The starting design is a 69-residue minibinder against carbon monoxide dehydrogenase subunit G from Alphaproteobacteria.

Target sequence: MELKGTRVIAAPRAAVWAALNDPDVLKACIPGCESLEGSPEEGFAATVTQKVGPVKATFKGQVTLEDVVEGESYKLVGEGKGGAAGFAKGGAAVKLTDVDEGTQLDYDAEAKVGGKLAQLGSRVIGGFAKSTADKFFDRFQKVVEGVDEAGAEATLEKPPEEKKSWLKRITG

Starting design: GDEDYEDFDPNDPEDRKLLKDFRKQMEEELMEKAKKNGGNKEVVVEEGGFFFLVLYFIYHLANKILDSQ

Co-folded model of the target and the binder:
Amino acid sequence: MELKGTRVIAAPRAAVWAALNDPDVLKACIPGCESLEGSPEEGFAATVTQKVGPVKATFKGQVTLEDVVEGESYKLVGEGKGGAAGFAKGGAAVKLTDVDEGTQLDYDAEAKVGGKLAQLGSRVIGGFAKSTADKFFDRFQKVVEGVDEAGAEATLEKPPEEKKSWLKRITG
Amino acid sequence: GDEDYEDFDPNDPEDRKLLKDFRKQMEEELMEKAKKNGGNKEVVVEEGGFFFLVLYFIYHLANKILDSQ
């Protein structure tokens, strides 16, 4: 199963890249995430606690980064086996490109499932994948554009290039 | 072309049946784990964590679809 999407995020590429590698940002984008730890070098480990019927279950999962090109692209890879219940493999390639309105984020997500999950069929799995990606990137875009808005406001109040231009105007 | 249906239809009776069966199996499996954990209904699933994260997210989707009209 393969899912592709494109978004234009109103933020500089460096800010989008930093957010993609920030566990606090990623935690905010994962529904029900209780904790997320790690780094691009070590991979990310997430803990999600949810009620399944009468049981409160805590799930722990990990993804790793592959094919990292600093500031431009990487691939997140996760896999796990649930014994007789099955397996899941998933990955998402993410690519960032500078555009006039900010940063274009292209993603190419893929998943392979077996056992219990495979009984749902590729159409159901595809619908789930699309919904999950949409929710994740909706939240991600909001966080990055909010951080960039806060940063842009701080930049306008502090002298970045425009406010640094004010300082240049004063001094020379 | 346009007839390449990868589109999920939340109203398809066969898809809804698959989601119902999945939700039931998921709940039964977790209840069995709780029984093996001395009846404790707070269960930690560490082995195969990525697989179970995917199960959880699909369980959430199943609830959203099945509980809506």

Every structure and binding effect here is computed, not measured.

The binder's second helix lays a row of hydrophobic side chains, from F50 to L61, between the target's sheet and a helical stretch carrying target L117, L120 and F128. Binder K41, V43 and V45 extend that sheet through backbone hydrogen bonds to target K56, T58 and K60. The first helix covers target V52, V55 and L120, while salt bridges reach target K60, K116 and R123.

## Position 61

Binder L61 rests against target F128. What does L61F do?

Predicted binding is improved, and this variant becomes the current lead. F61 keeps target F128 and also reaches G127 and S131, so the broader ring probably covers this helix more fully.

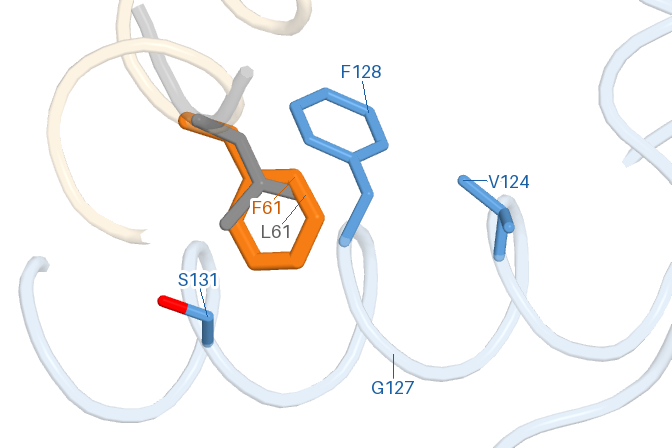
L61F, with the old side chain in gray, the new one in orange, and target V124, G127, F128 and S131 in blue. Dashes in these pictures mark polar contacts in a single prediction; the description keeps to bonds found in a majority of the models.

## Positions 18 and 27

In the first helix, L18 touches target L120, and E27 touches target V52 and G53. How do L18M and E27H fare?

The pair gives a predicted loss and is dropped. M18 still meets target L120, while H27 keeps target V52 but leaves G53. That small change does not establish which swap is responsible.

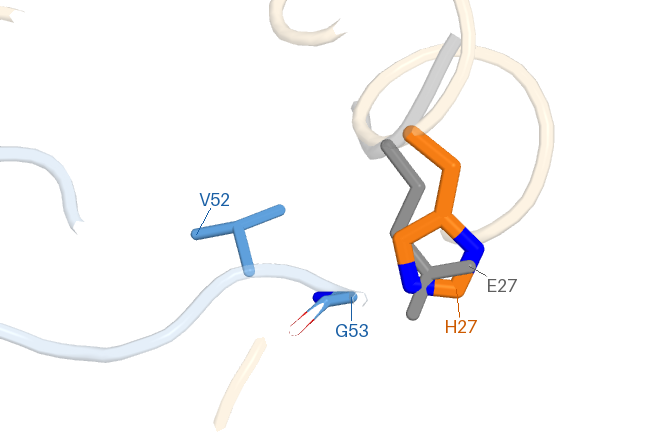
E27H beside target V52 and G53.

## Positions 8, 27, 50 and 59

Binder F8 lies on target R123, V124 and G127, and F50 on the target's sheet around V63 and A88. E27 and Y59 both touch target V52, with Y59 hydrogen-bonding to the target's G53 backbone. What follows from F8V, E27F, F50H and Y59F?

Predicted binding is sharply reduced, and the current lead stays. The variant cannot be placed reliably, so its contacts are unknown. Shrinking one aromatic, making another polar and removing a hydroxyl may loosen several anchors at once.

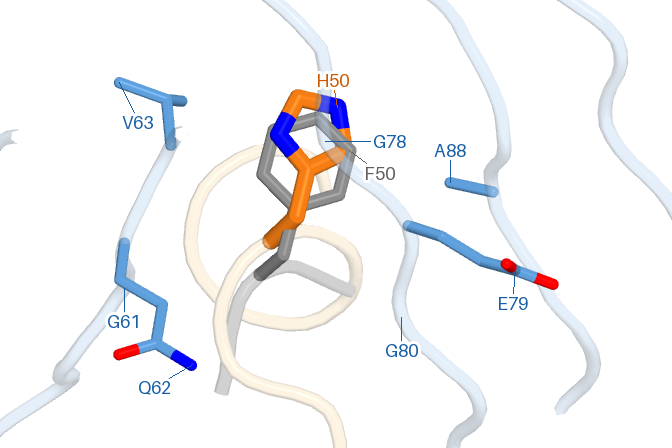
F50H among target V63, G78, E79 and A88.

## Positions 2 and 57

Loop residue D2 has no lasting partner, while F57 in the second helix touches target I30 and F128. What happens with D2P and F57R?

The modelled interaction gets stronger, and both swaps carry forward. In a shifted pose, R57 lies along target F128 and hydrogen-bonds to its backbone and to target S131 and T132. Arginine's long stem and polar tip plausibly suit this mixed surface. P2 finds no partner, though an indirect contribution remains possible.

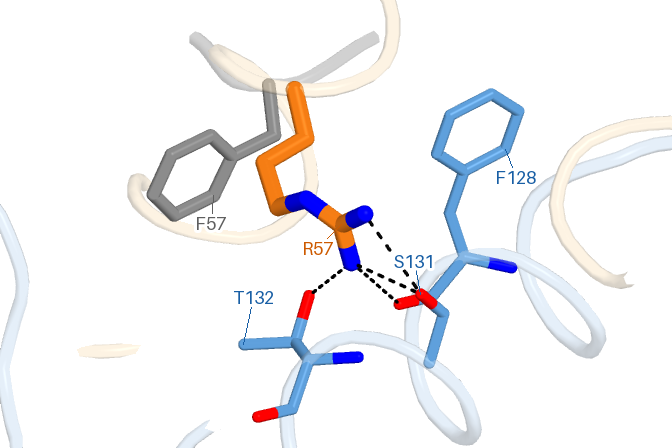
F57R near target F128, S131 and T132, with the old binder laid onto the new pose.

## Positions 50, 52, 56 and 57

Along the second helix, F50 covers target A46 and G61 to V63, F52 meets target F59, and Y56 meets target Q50 and V52. R57 holds the hydrogen bonds just described. What comes of F50L, F52L, Y56F and R57K?

This set is predicted to diminish binding and is left behind. L52 and F56 keep their partners, but L50 only grazes the sheet and K57 makes none of arginine's hydrogen bonds. Either loss could explain the result.

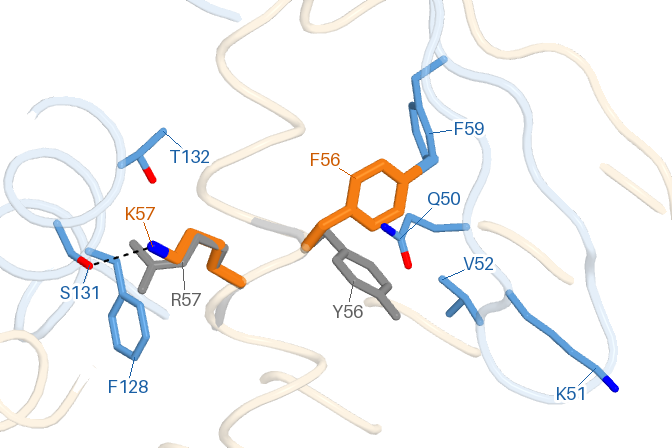
R57K and Y56F with target Q50, V52, F59, F128 and T132.

## Positions 52 and 53

Binder F52 sits against target F59, and L53 against target V48. What is the effect of F52L with L53M?

The predicted loss is large, so neither is kept. L52 stays on target F59, but M53 moves to target I30, and the backbone bond from binder G48 to target K81 disappears. Shape seems to matter here, since both replacements are still hydrophobic.

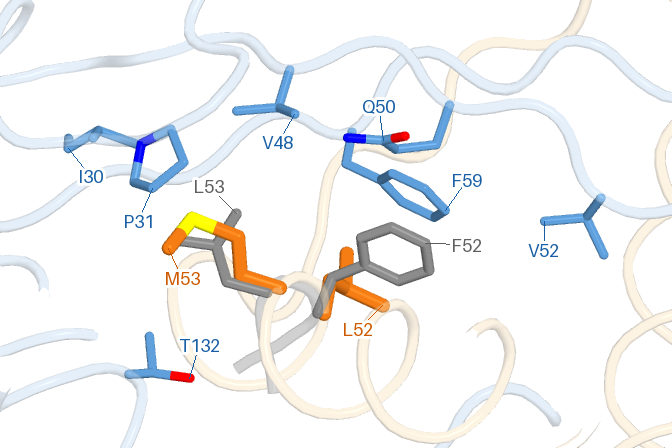
L53M and F52L near target I30, V48 and F59.

## Positions 3, 45, 48 and 64

Binder E3 brushes target G127, strand residue V45 touches target F59, G48 shares a backbone bond with target K81, and K64 has no regular contact. How does the design respond to E3F, V45F, G48E and K64E?

Together they are predicted to boost binding, and all four join the current lead. The pose shifts: F3 meets target E2, F45 preserves the strand pairing, and E48 trades the backbone bond for contact with target G82. E64 forms a salt bridge with target K135, which lay near the like-charged K64 at the start. Charge matching is a likely contributor, though no variant isolates it.

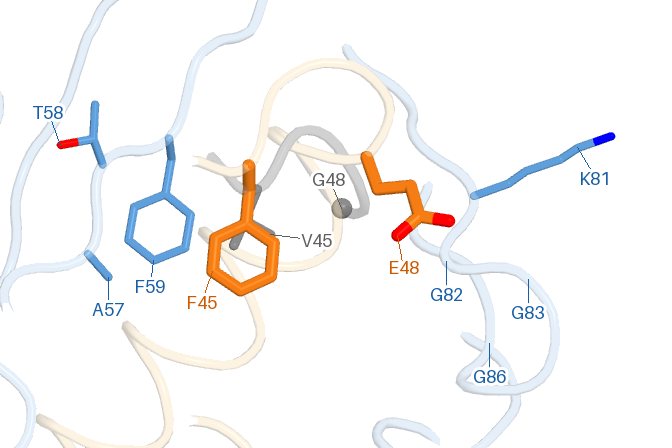
V45F and G48E with target T58, F59, K81 and G82.

## Positions 18, 45, 52 and 53

Binder L18 touches target L120, while F45, F52 and L53 gather around target F59. What do L18E, F45Y, F52I and L53M bring?

The modelled interaction gets much weaker, and the variant is set aside. E18 leaves target L120 for a hydrogen bond to the target's G121 backbone, and the other three keep their partners. Lost hydrophobic cover or a poorer fit around target F59 may be the cause.

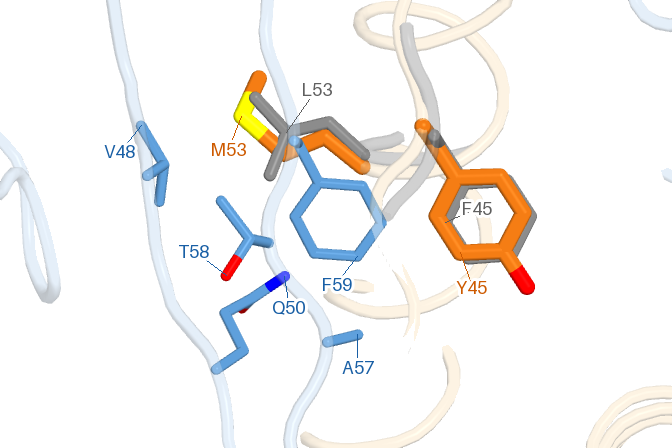
F45Y and L53M beside target V48, T58 and F59.

## Positions 29 and 55

Binder E29 forms a salt bridge with target K116, and L55 leans on target L117. What about E29D with L55Y?

The swaps are predicted to be tolerated, without displacing the current lead. The shorter D29 retains the bridge, and Y55 touches target K116 as well as L117. Both original roles appear to survive.

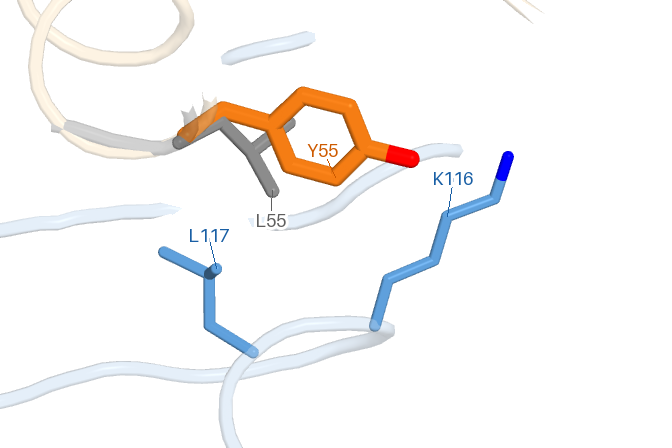
L55Y against target K116 and L117.

## Position 15

D15, in the first helix, pairs with the charge of target R123 and touches target V124. What does D15Y change?

Predicted binding is essentially unchanged, and D15 stays. Y15 lies against both target residues, so ring contact may make up for the missing salt bridge.

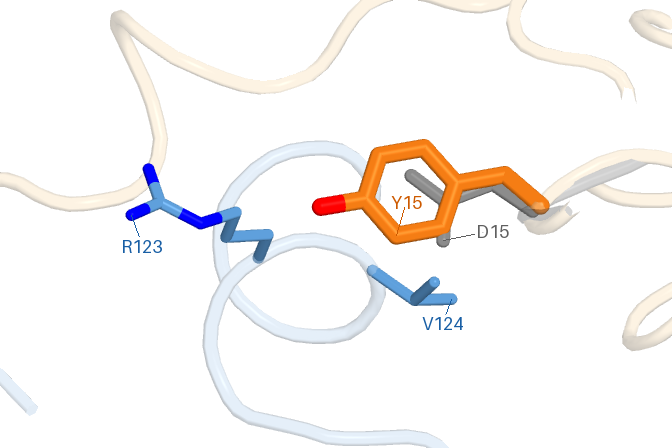
D15Y beside target R123 and V124.

## Positions 48 and 56

Binder E48 touches target G82, and Y56 touches target V52 and F59. How do E48A and Y56F compare?

They are predicted to be damaging and are discarded. A48 only skims target K81, while F56 keeps its partners and adds target A57. The shorter loop side chain or the missing hydroxyl could matter, but the contacts do not settle which.

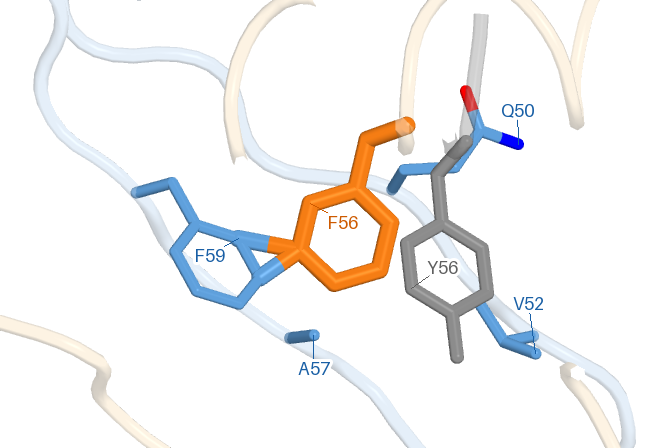
Y56F among target Q50, V52, A57 and F59.

## Position 61 again

Binder F61 spans target G127, F128 and S131. What does F61L do in this newer background?

Predicted binding is reduced, so F61 remains. Leucine reaches only target F128. Single swaps in both directions now agree, supporting the idea that the ring's wider coverage helps.

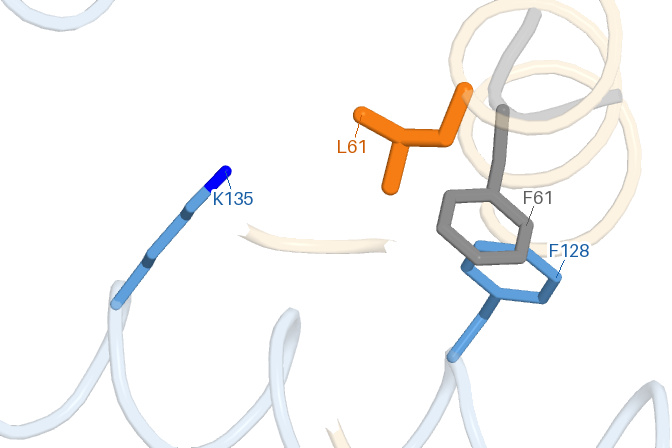
F61L near target F128 and K135, with the old binder laid onto the new pose.

## Positions 26 and 52

M26 in the first helix touches target K116, and F52 touches target F59. Where do M26F and F52Y take the design?

They give a predicted gain and enter the current lead. F26 settles on target V52, and Y52 stays on target F59. Nearby, binder Y56 gains a hydrogen bond to target Q50 as R57 loses its bonds to target Q50 and P31. Fuller hydrophobic cover of target V52 may help, but the two swaps cannot be separated.

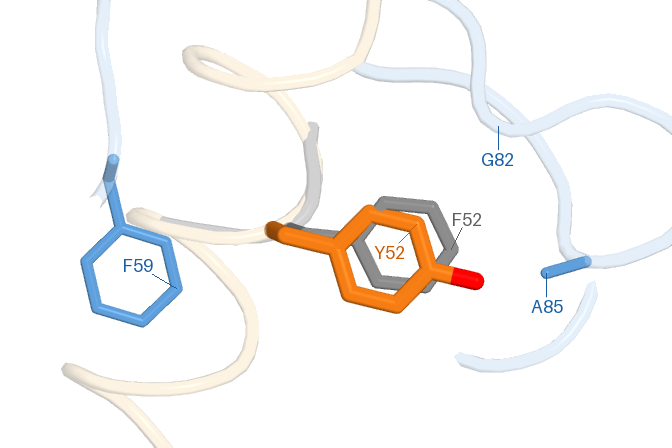
F52Y with target F59, G82 and A85.

## Position 41

Loop residue K41 touches target P54 and makes a backbone hydrogen bond with target K56. What results from K41R?

The modelled interaction stays about as strong, and K41 is retained. R41 loses target P54 but keeps the hydrogen bond, suggesting that the backbone does most of the work here.

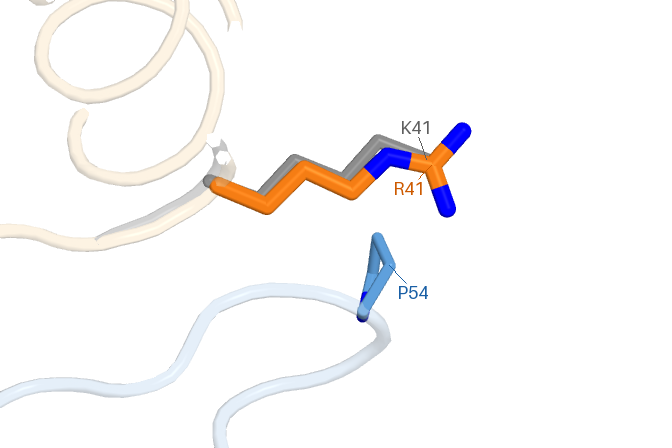
K41R next to target P54.

## Positions 25 and 46

Binder Q25 has no consistent partner, while E46 forms a salt bridge with target K60. How do Q25W and E46K play out?

Predicted binding is greatly reduced, and neither swap is adopted. K46 hardly reaches target K60, probably because like charges repel. W25 lands on target A85 and K116 and may crowd out binder E29, whose salt bridge to that lysine also vanishes.

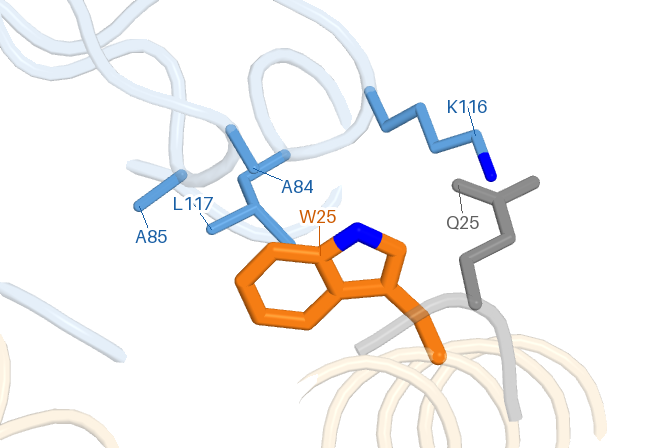
W25 from the Q25W swap, near target A84, A85, K116 and L117.

## What this target favors

The best design carries D2P, E3F, M26F, V45F, G48E, F52Y, F57R, L61F and K64E. Its predicted binding is greatly improved over the start, and its interface is modelled with confidence.

Final design: GPFDYEDFDPNDPEDRKLLKDFRKQFEEELMEKAKKNGGNKEVVFEEEGFFYLVLYRIYHFANEILDSQ

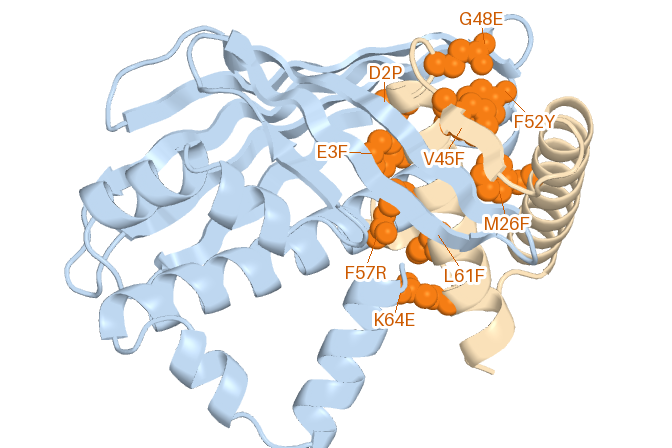
The final complex, with the target in pale blue, the binder in pale orange and side chains that differ from the start as orange spheres.

The predictions favor a largely hydrophobic second helix, with F50 and F51 on the target's sheet, Y52, L53 and Y56 around target F59, and V54, L55 and I58 on target L117. Phenylalanine over leucine at binder position 61 is the best-supported preference. Arginine looks useful at position 57, although its hydrogen bonds do not persist and it ends near the like-charged target K135.

Around this core, they favor backbone pairing through binder positions 41, 43 and 45, hydrophobic L18 and F22 over target L120, and F26 over target V52. Acidic side chains at binder positions 29, 46 and 64 suit target K116, K60 and K135, respectively. Binder positions 15, 41 and 55 allow some variety.

The predictions argue against a positive charge at binder position 46, a bulky ring at 25, smaller side chains at 50, nonaromatic ones at 52, and replacing L18, L53 or Y56. Each of these cautions comes from combined swaps, so none is established on its own.